# Mutating a nanobody against UPF0102 protein NCTC13150_00934

The target was UPF0102 protein NCTC13150_00934 from Urinicoccus, or possibly one domain of it.

Target sequence: MNHISFGARGEEIAANYLSNLGYKILRRNYKNSIGELDIIALDGITLVVVEVKTRKNDRYGHAFEAVHESKQRKIKDTTLLFLQEEGNRFLECRFDVIEVYPYREKQCNHFIDAFW

Starting nanobody, numbered sequentially rather than by an antibody scheme: QVQLVESGGGLVQAGGSLRLSCTASGYTVSDNILAWYRQAPGKERELVAAISDGGSAKYADSVKGRFTISRDNTKNTVSLQMDSLKPEDTAVYYCNAQDYEEYTGDVEEFWGQGTQVTVSS

Structure prediction before any mutation:
């Protein structure tokens, strides 16, 4: 069994967290011609695109770290192409951030609707 | 064999109401997202309303406040209550059921044959 990267462990933790909340995970590490998305999930009928930030510790507490504007645009553009490929089947799309601390008891800080 | 069968379409005057119903046979839709689509002549099919297996509903902007989607899993049905109908609501309405496969994102879809709704001025 090869080494699993720190980021891949963080994304697995985030996916399990979402599944335990009742989300249906549709894709992980989705890529298209524009960019890539960490997790695509369903919260009921809402499509949720989740950016995962994996951290070794919370040196600065649980403060939310914003996704930089240029990355936000890349995520949005990548998502728009995904939605077109899915036949405009979704009436609502949301962008969340999950901060993952793999070595803490509470591993996930989930920021719903973190940007648009 | 899976079948979705719509009913309740017809001719109605503007301002009137209709209730569409869709019953699935040969397949249990309790875990599916259920939806109504419509297609007017010469236009693309458009999503009108959707309801999750847990009962959360969303609507296209053009029908918000006028249409209500509901489901009854014991009867294997989804319904669309259409109030304050307008001539622009004239279309064939299709029942749709969607089953998403986790991790692949693949979707299995089932469609009804459609029911005509005509709203006269």
């Amino acid at each position: 069994m090869n080494h699993i990267s720190f980021g891949a462990r963080g994304e697995e933790i985030a996916a399990n967290y979402l599944s335990n909340l009742g989300y249906k995970i549709l894709r992980r590490n989705y890529k298209n011609s524009i960019g890539e998305l960490d997790i695509i999930a369903l919260d009921g009928i809402t499509l949720v695109v989740v950016e995962v930030k994996t951290r070794k510790n919370d040196r600065y507490g649980h403060a939310f770290e914003a996704v930089h504007e240029s990355k936000q645009r890349k995520i949005k553009d990548t998502t728009l192409l995904f939605l077109q490929e899915e036949g405009n089947r979704f009436l609502e799309c949301r962008f969340d951030v999950i901060e993952v601390y793999p070595y803490r008891e509470k591993q996930c800080n989930h920021f719903i609707d973190a940007f648009w | 064999q899976v079948q979705l069968v719509e009913s309740g379409g017809g001719l109605v005057q503007a301002g009137g109401s209709l209730r569409l119903s869709c019953t699935a046979s040969g397949y249990t839709v309790s875990d599916n997202i259920l939806a109504w689509y419509r297609q007017a002549p010469g236009k693309e099919r458009e999503l009108v309303a959707a309801i999750s297996d847990g009962g959360s509903a969303k609507y296209a902007d053009s029908v918000k406040g006028r249409f209500t989607i509901s489901r009854d899993n014991t009867k294997n049905t989804v319904s669309l209550q259409m109030d304050s109908l307008k001539p622009e609501d004239t279309a064939v309405y299709y029942c749709n059921a969607q089953d998403y496969e986790e991790y692949t994102g693949d979707v299995e879809e089932f469609w009804g044959q459609g029911t005509q709704v005509t709203v006269s001025s």

All structures and effects on binding here are computed predictions, presumably reasonable guesses, and none was measured.

## T104H

The binder's Thr104, in CDR3, made a backbone hydrogen bond to target Arg27. In simulations of the complex, the T104H mutant was predicted to bind far less favorably than the starting design. It had no reliable placement on the target, perhaps because histidine's ring was too bulky where the two chains ran close together.

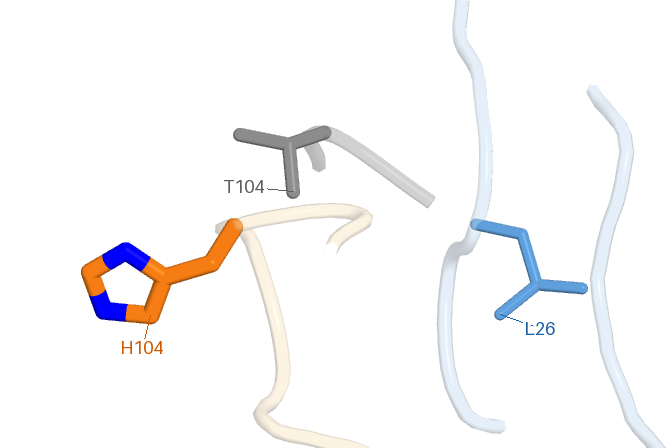
T104H near target Leu26, with the old side chain gray, the new one orange and target residues blue. Only one of the repeated predictions is pictured each time, with dashes for its possible hydrogen bonds; only those that persist from model to model count as bonds in the text.

## Y100D

The binder's Tyr100, in CDR3, lay against target Leu26, Leu42 and Phe90 and made a backbone hydrogen bond to target Lys24. The predicted verdict on Y100D was much worsened binding, with no dependable docking. A short, charged aspartate was probably a poor substitute for a ring covering a hydrophobic patch.

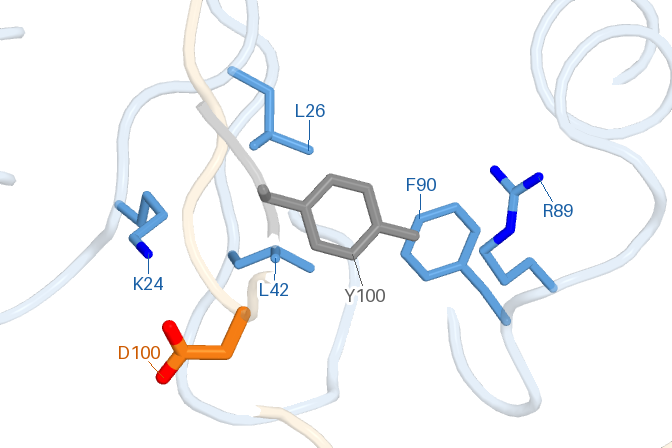
Y100D overlaid on the earlier pose, with target Lys24, Leu26, Leu42, Arg89 and Phe90.

## S56N/K58L

In the binder's CDR2, Ser56 grazed target Ile45, while Lys58 contacted target Ile45, Leu91 and Glu92, forming a salt bridge with the last. Against the starting design, S56N/K58L was predicted to be far weaker, and its position was uncertain. Leucine may have left Glu92 without a polar partner, or asparagine may have fitted poorly.

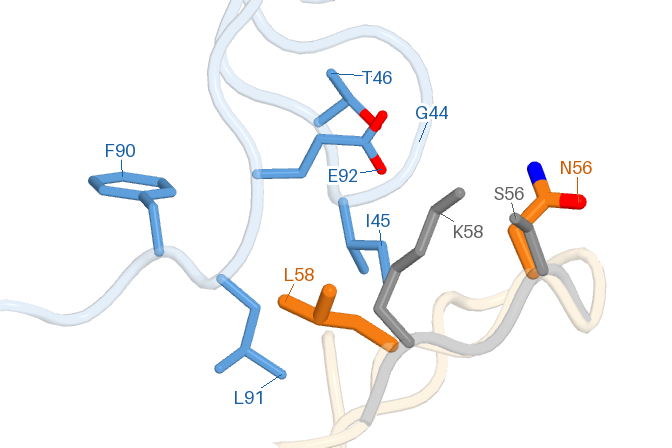
S56N/K58L overlaid on the earlier pose, with target Ile45, Leu91 and Glu92.

## I33V

The binder's Ile33, in CDR1, rested on target Ile45. The I33V mutant was computed to bind far less favorably and found no convincing orientation. Valine is only one carbon smaller, so lost hydrophobic reach is a plausible but incomplete explanation for so large a drop.

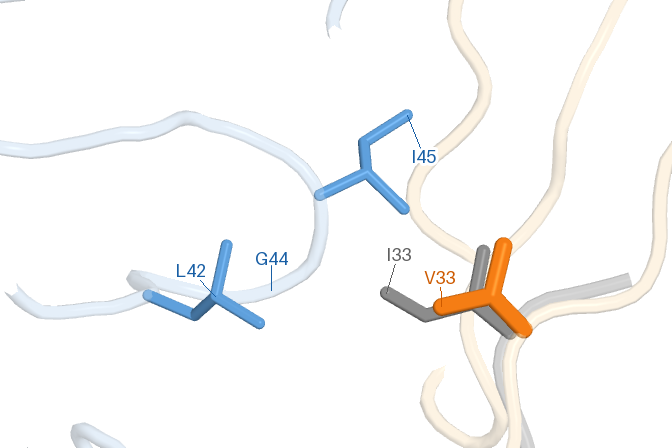
I33V overlaid on the earlier pose, with target Leu42, Gly44 and Ile45.

## G105L

The binder's Gly105, in CDR3, shared a main-chain hydrogen bond with target Leu26. With G105L, predicted binding held about steady, and the mutation was not kept. Leucine preserved that bond and touched target Leu26, Arg27, Tyr30 and Phe82. Binder Asp99 gained a salt bridge to target Lys24, and binder Thr104 switched its backbone bond from Arg27 to Leu26. More contacts did not mean a better design.

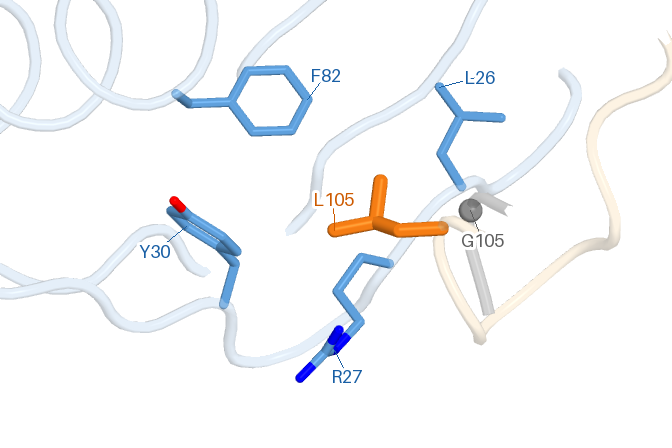
G105L with target Leu26, Arg27, Tyr30 and Phe82.

## Y59F/T104S

The binder's Tyr59, in CDR2, only brushed target Leu91, and its Thr104 had the backbone bond to target Arg27. Y59F/T104S was computed to be roughly equivalent to the starting design, which stayed in place. Both contacts survived, suggesting that neither the tyrosine hydroxyl nor the threonine methyl contributed much.

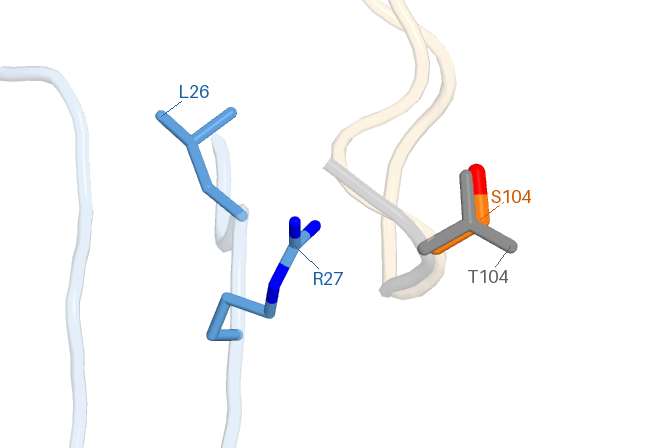
T104S with target Leu26 and Arg27.

## S52K

The binder's Ser52, in CDR2, sat against target Gly44. In simulations, the S52K mutant was predicted to bind far less favorably than the starting design and could not be placed with confidence. Glycine lets a partner approach the backbone closely, which probably left little room for a long lysine.

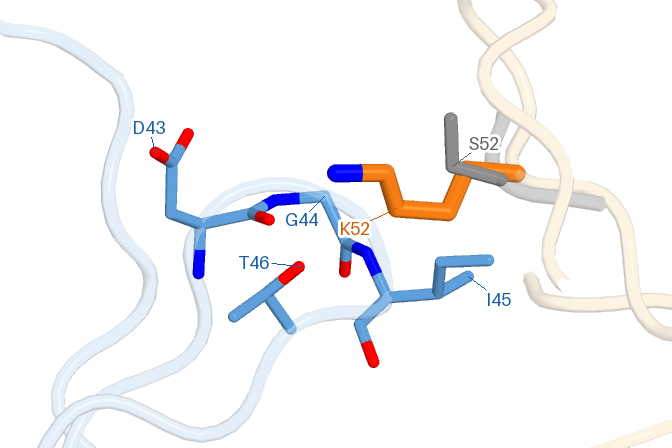
S52K overlaid on the earlier pose, with target Asp43, Gly44, Ile45 and Thr46.

## E102R

The binder's Glu102, in CDR3, lay alongside target Lys24. Predicted binding worsened sharply with E102R, and no trustworthy complex emerged. Arginine put a larger, positive side chain beside a positive lysine, so repulsion and crowding were both plausible causes.

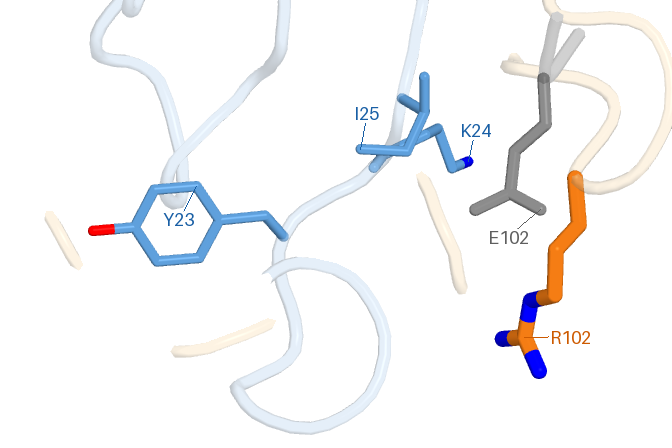
E102R overlaid on the earlier pose, with target Tyr23, Lys24 and Ile25.

## Y59A

This mutation removed the ring of binder Tyr59, which made only marginal contact with target Leu91. Y59A was predicted to be stronger than the starting design and became the best design so far. Alanine still just reached Leu91, while binder Ile33 and Lys58 lost their contacts with target Ile45. These changes did not explain the gain, though CDR2 may have settled differently without the ring.

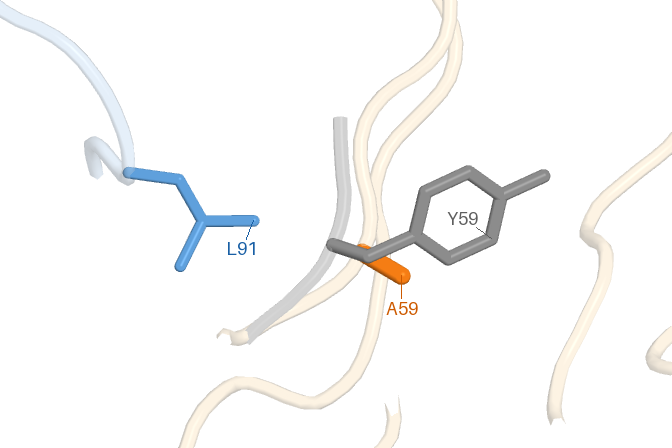
Y59A with target Leu91.

## Q98D/G105E

In the binder's CDR3, Gln98 contacted target Arg89, and Gly105 bonded to the backbone of target Leu26. The Q98D/G105E mutant was modelled as binding far less favorably than the best design so far, without a credible binding mode. Although aspartate might seem a natural partner for arginine, extra negative charge may have unsettled an already acidic loop. Neither mutation could be blamed individually.

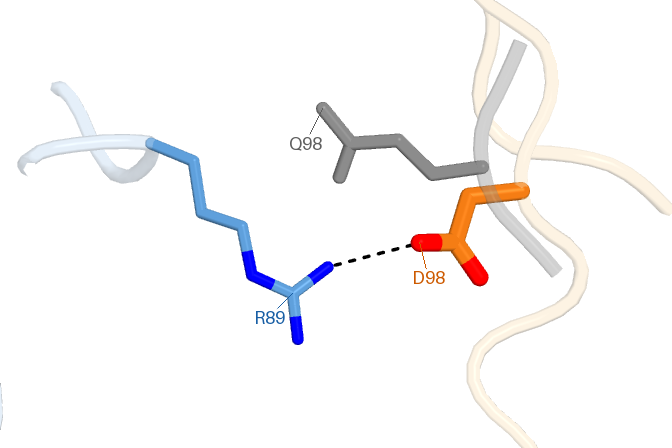
Q98D with target Arg89.

## A59L/E102D

The binder's Ala59 skimmed target Leu91, while its Glu102 touched target Lys24 and hydrogen-bonded to the backbone of target Ile25. The predicted verdict on A59L/E102D was worsened binding. Leucine remained at the fringe of Leu91, and aspartate kept the Ile25 bond but lost Lys24. Binder Tyr100 lost a hydrogen bond to target Arg89, although binder Ile33 and Lys58 regained target Ile45. Either renewed bulk at 59 or the shorter acid at 102 could have been responsible.

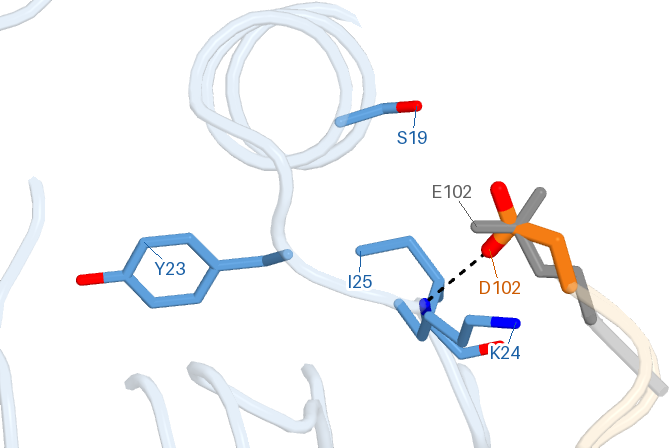
E102D with target Ser19, Tyr23, Lys24 and Ile25.

## Y100F

Besides its hydrophobic contacts and backbone bond, binder Tyr100 now hydrogen-bonded to target Arg89. Against the best design so far, Y100F was predicted to be about equivalent and was not adopted. Phenylalanine kept the other contacts and leaned on Arg89 instead. Binder Gln98 picked up a hydrogen bond to Arg89, and binder Asp99 a salt bridge to target Lys24. The ring seemed to matter more than its hydroxyl.

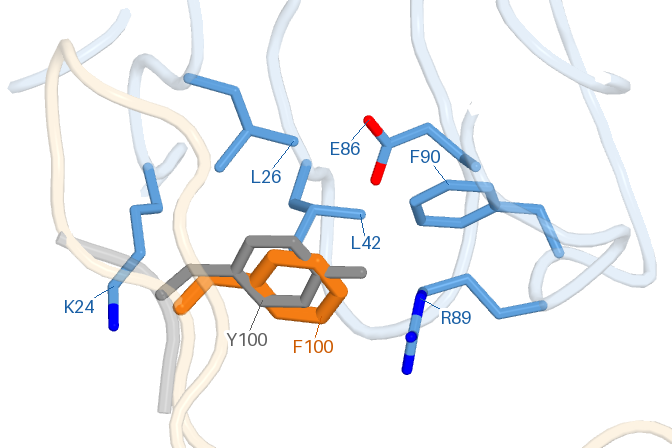
Y100F with target Lys24, Leu26, Leu42, Arg89 and Phe90.

## A50H/Y100W

The binder's Ala50, in CDR2, made glancing contact with target Ile45 and Leu91, while its Tyr100 covered target Leu26, Leu42 and Phe90. In simulations, A50H/Y100W was predicted to bind more favorably than the best design so far, and both mutations were carried forward alongside Y59A.

Histidine fitted against target Ile45, Phe90 and Leu91. Tryptophan retained the hydrophobic contacts and the backbone bond to target Lys24, traded the Arg89 hydrogen bond for side-chain packing, and reached target Glu86. The larger rings probably covered this surface more fully, though their separate contributions were unknown.

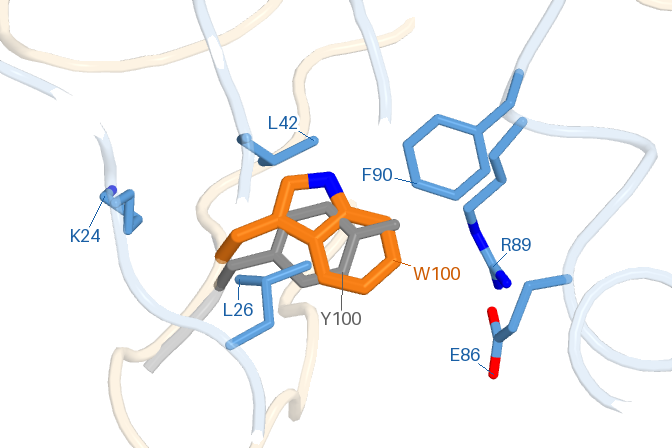
Y100W with target Lys24, Leu26, Leu42, Glu86, Arg89 and Phe90.

## S56R

The binder's Ser56 lay just within reach of target Ile45. Predicted binding worsened greatly with S56R, leaving the nanobody's placement in doubt. Even a lightly engaged position can be restrictive, and a long, charged arginine may have been hard to accommodate beside this hydrophobic residue.

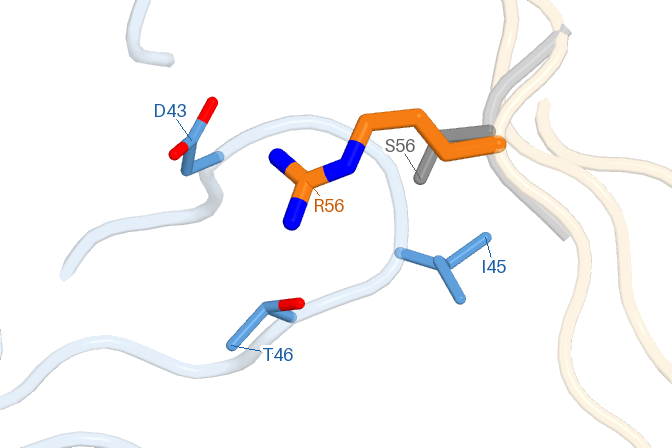
S56R overlaid on the earlier pose, with target Asp43, Ile45 and Thr46.

## K58S/E102N

At this stage, binder Lys58 contacted target Leu91 and Glu92, and binder Glu102 contacted target Lys24. K58S/E102N was predicted to be stronger than the best design so far and replaced it.

Serine gave up Leu91 but hydrogen-bonded to Glu92. Asparagine kept Lys24 and hydrogen-bonded to target Ser19 and the backbone of target Ile25. Binder Ile33 gained target Leu42, whereas binder His50 lost target Phe90, and binder Tyr103 and Gly105 lost main-chain bonds to target Leu26. Compact, neutral hydrogen-bond donors may have suited these sites better than long, charged residues, but neither mutation was tested alone.

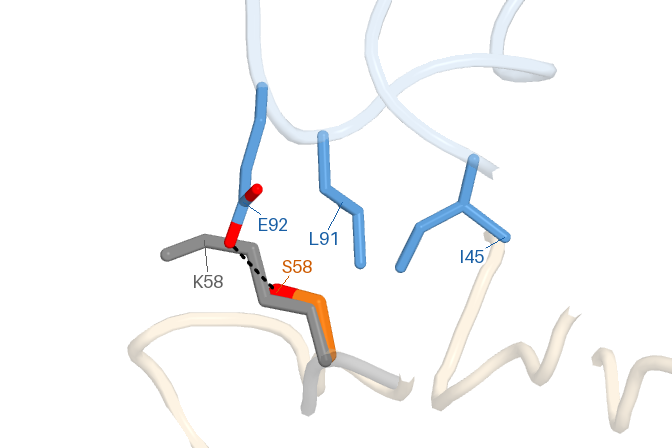
K58S with target Ile45, Leu91 and Glu92.

## A57D/S58Y

In the binder's CDR2, Ala57 grazed target Ile45, and Ser58 hydrogen-bonded to target Glu92. The A57D/S58Y mutant was computed to bind far less favorably than the best design so far and had no well-defined position. Aspartate may have been unwelcome near hydrophobic Ile45 and acidic Glu92, or tyrosine may have been too bulky to replace serine.

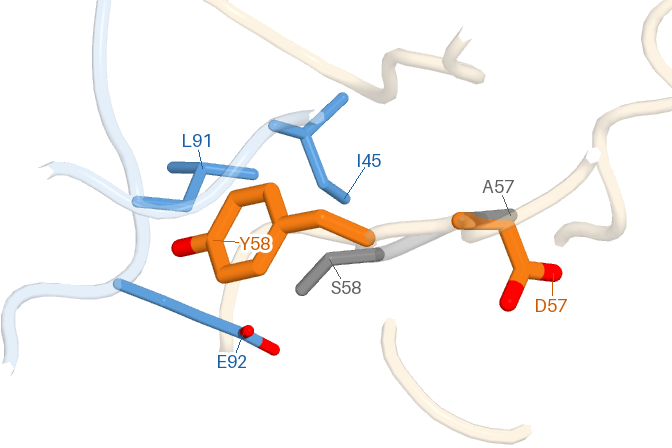
A57D/S58Y overlaid on the earlier pose, with target Ile45, Leu91 and Glu92.

## A57T

Binder Ala57, at the edge of target Ile45, was now changed alone. Predicted binding stayed about steady with A57T, and alanine was retained. Threonine made similarly slight contact, while binder Ile33 lost target Leu42 and binder His50 lost target Leu91. The site apparently tolerated a small, neutral residue without benefiting from it.

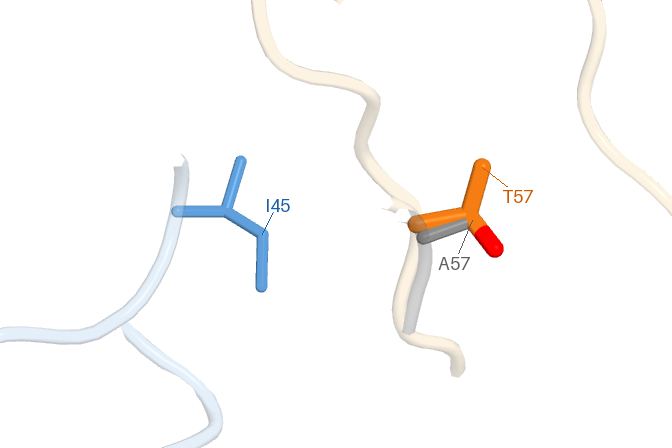
A57T with target Ile45.

## I33V/W100N

The binder's Ile33 touched target Leu42 and Ile45, and its Trp100 spanned target Leu26, Leu42, Arg89 and Phe90, with a backbone bond to Lys24. Against the best design so far, I33V/W100N was predicted to be far weaker, with no reliable docking. Both mutations removed hydrophobic bulk near Leu42. I33V had already been damaging alone, so the share due to asparagine was unclear.

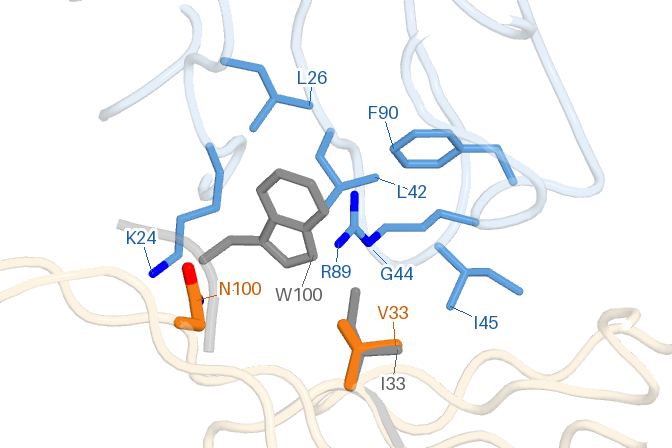
I33V/W100N overlaid on the earlier pose, with target Leu26, Leu42, Ile45, Arg89 and Phe90.

## The final design

The best design overall carried A50H/K58S/Y59A/Y100W/E102N. It was predicted to bind far better than the starting nanobody, with a confidently modelled interface.

Final sequence: QVQLVESGGGLVQAGGSLRLSCTASGYTVSDNILAWYRQAPGKERELVAHISDGGSASAADSVKGRFTISRDNTKNTVSLQMDSLKPEDTAVYYCNAQDWENYTGDVEEFWGQGTQVTVSS

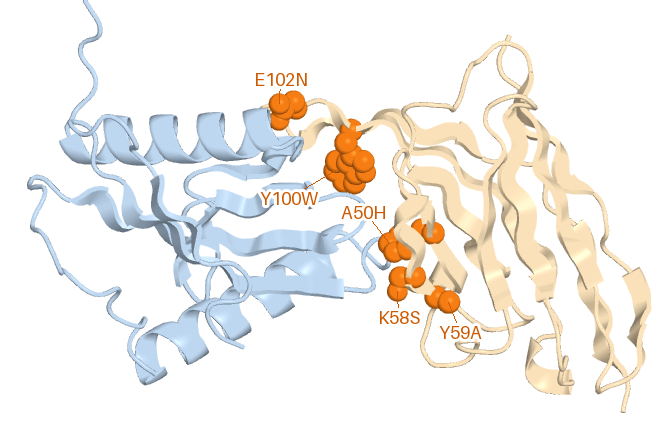
The whole final complex, with the target pale blue, the binder pale orange and the mutated side chains as orange spheres.

## What this target wants from a binder

The predictions favor hydrophobic cover for two neighboring patches. Target Leu26, Leu42 and Phe90 suited an aromatic ring at binder position 100, where tyrosine and phenylalanine were comparable and tryptophan belonged to an improved pair. Around target Ile45 and Leu91, the favored arrangement used binder Ile33, His50 and framework Leu47.

At the edges, the predictions favor compact polar residues: binder Ser58 for target Glu92, and binder Asn102 for target Ser19 and the Ile25 backbone. Several unmutated binder residues also carried the final interface. Tyr103 hydrogen-bonded to target Asn16 and the Ile25 backbone, framework Tyr37 bonded to the backbone of target Asn88, and Glu109 formed a salt bridge with target Arg89.

Small side chains were favored at binder positions 52, 56, 59 and 104. The predictions argue against shortening Ile33, replacing the ring at 100 with a small polar residue, placing histidine at 104, or introducing long, positive side chains at 52, 56 or 102. Added acids at 57, 98 and 105 also fared poorly, though they were tried only in double mutants.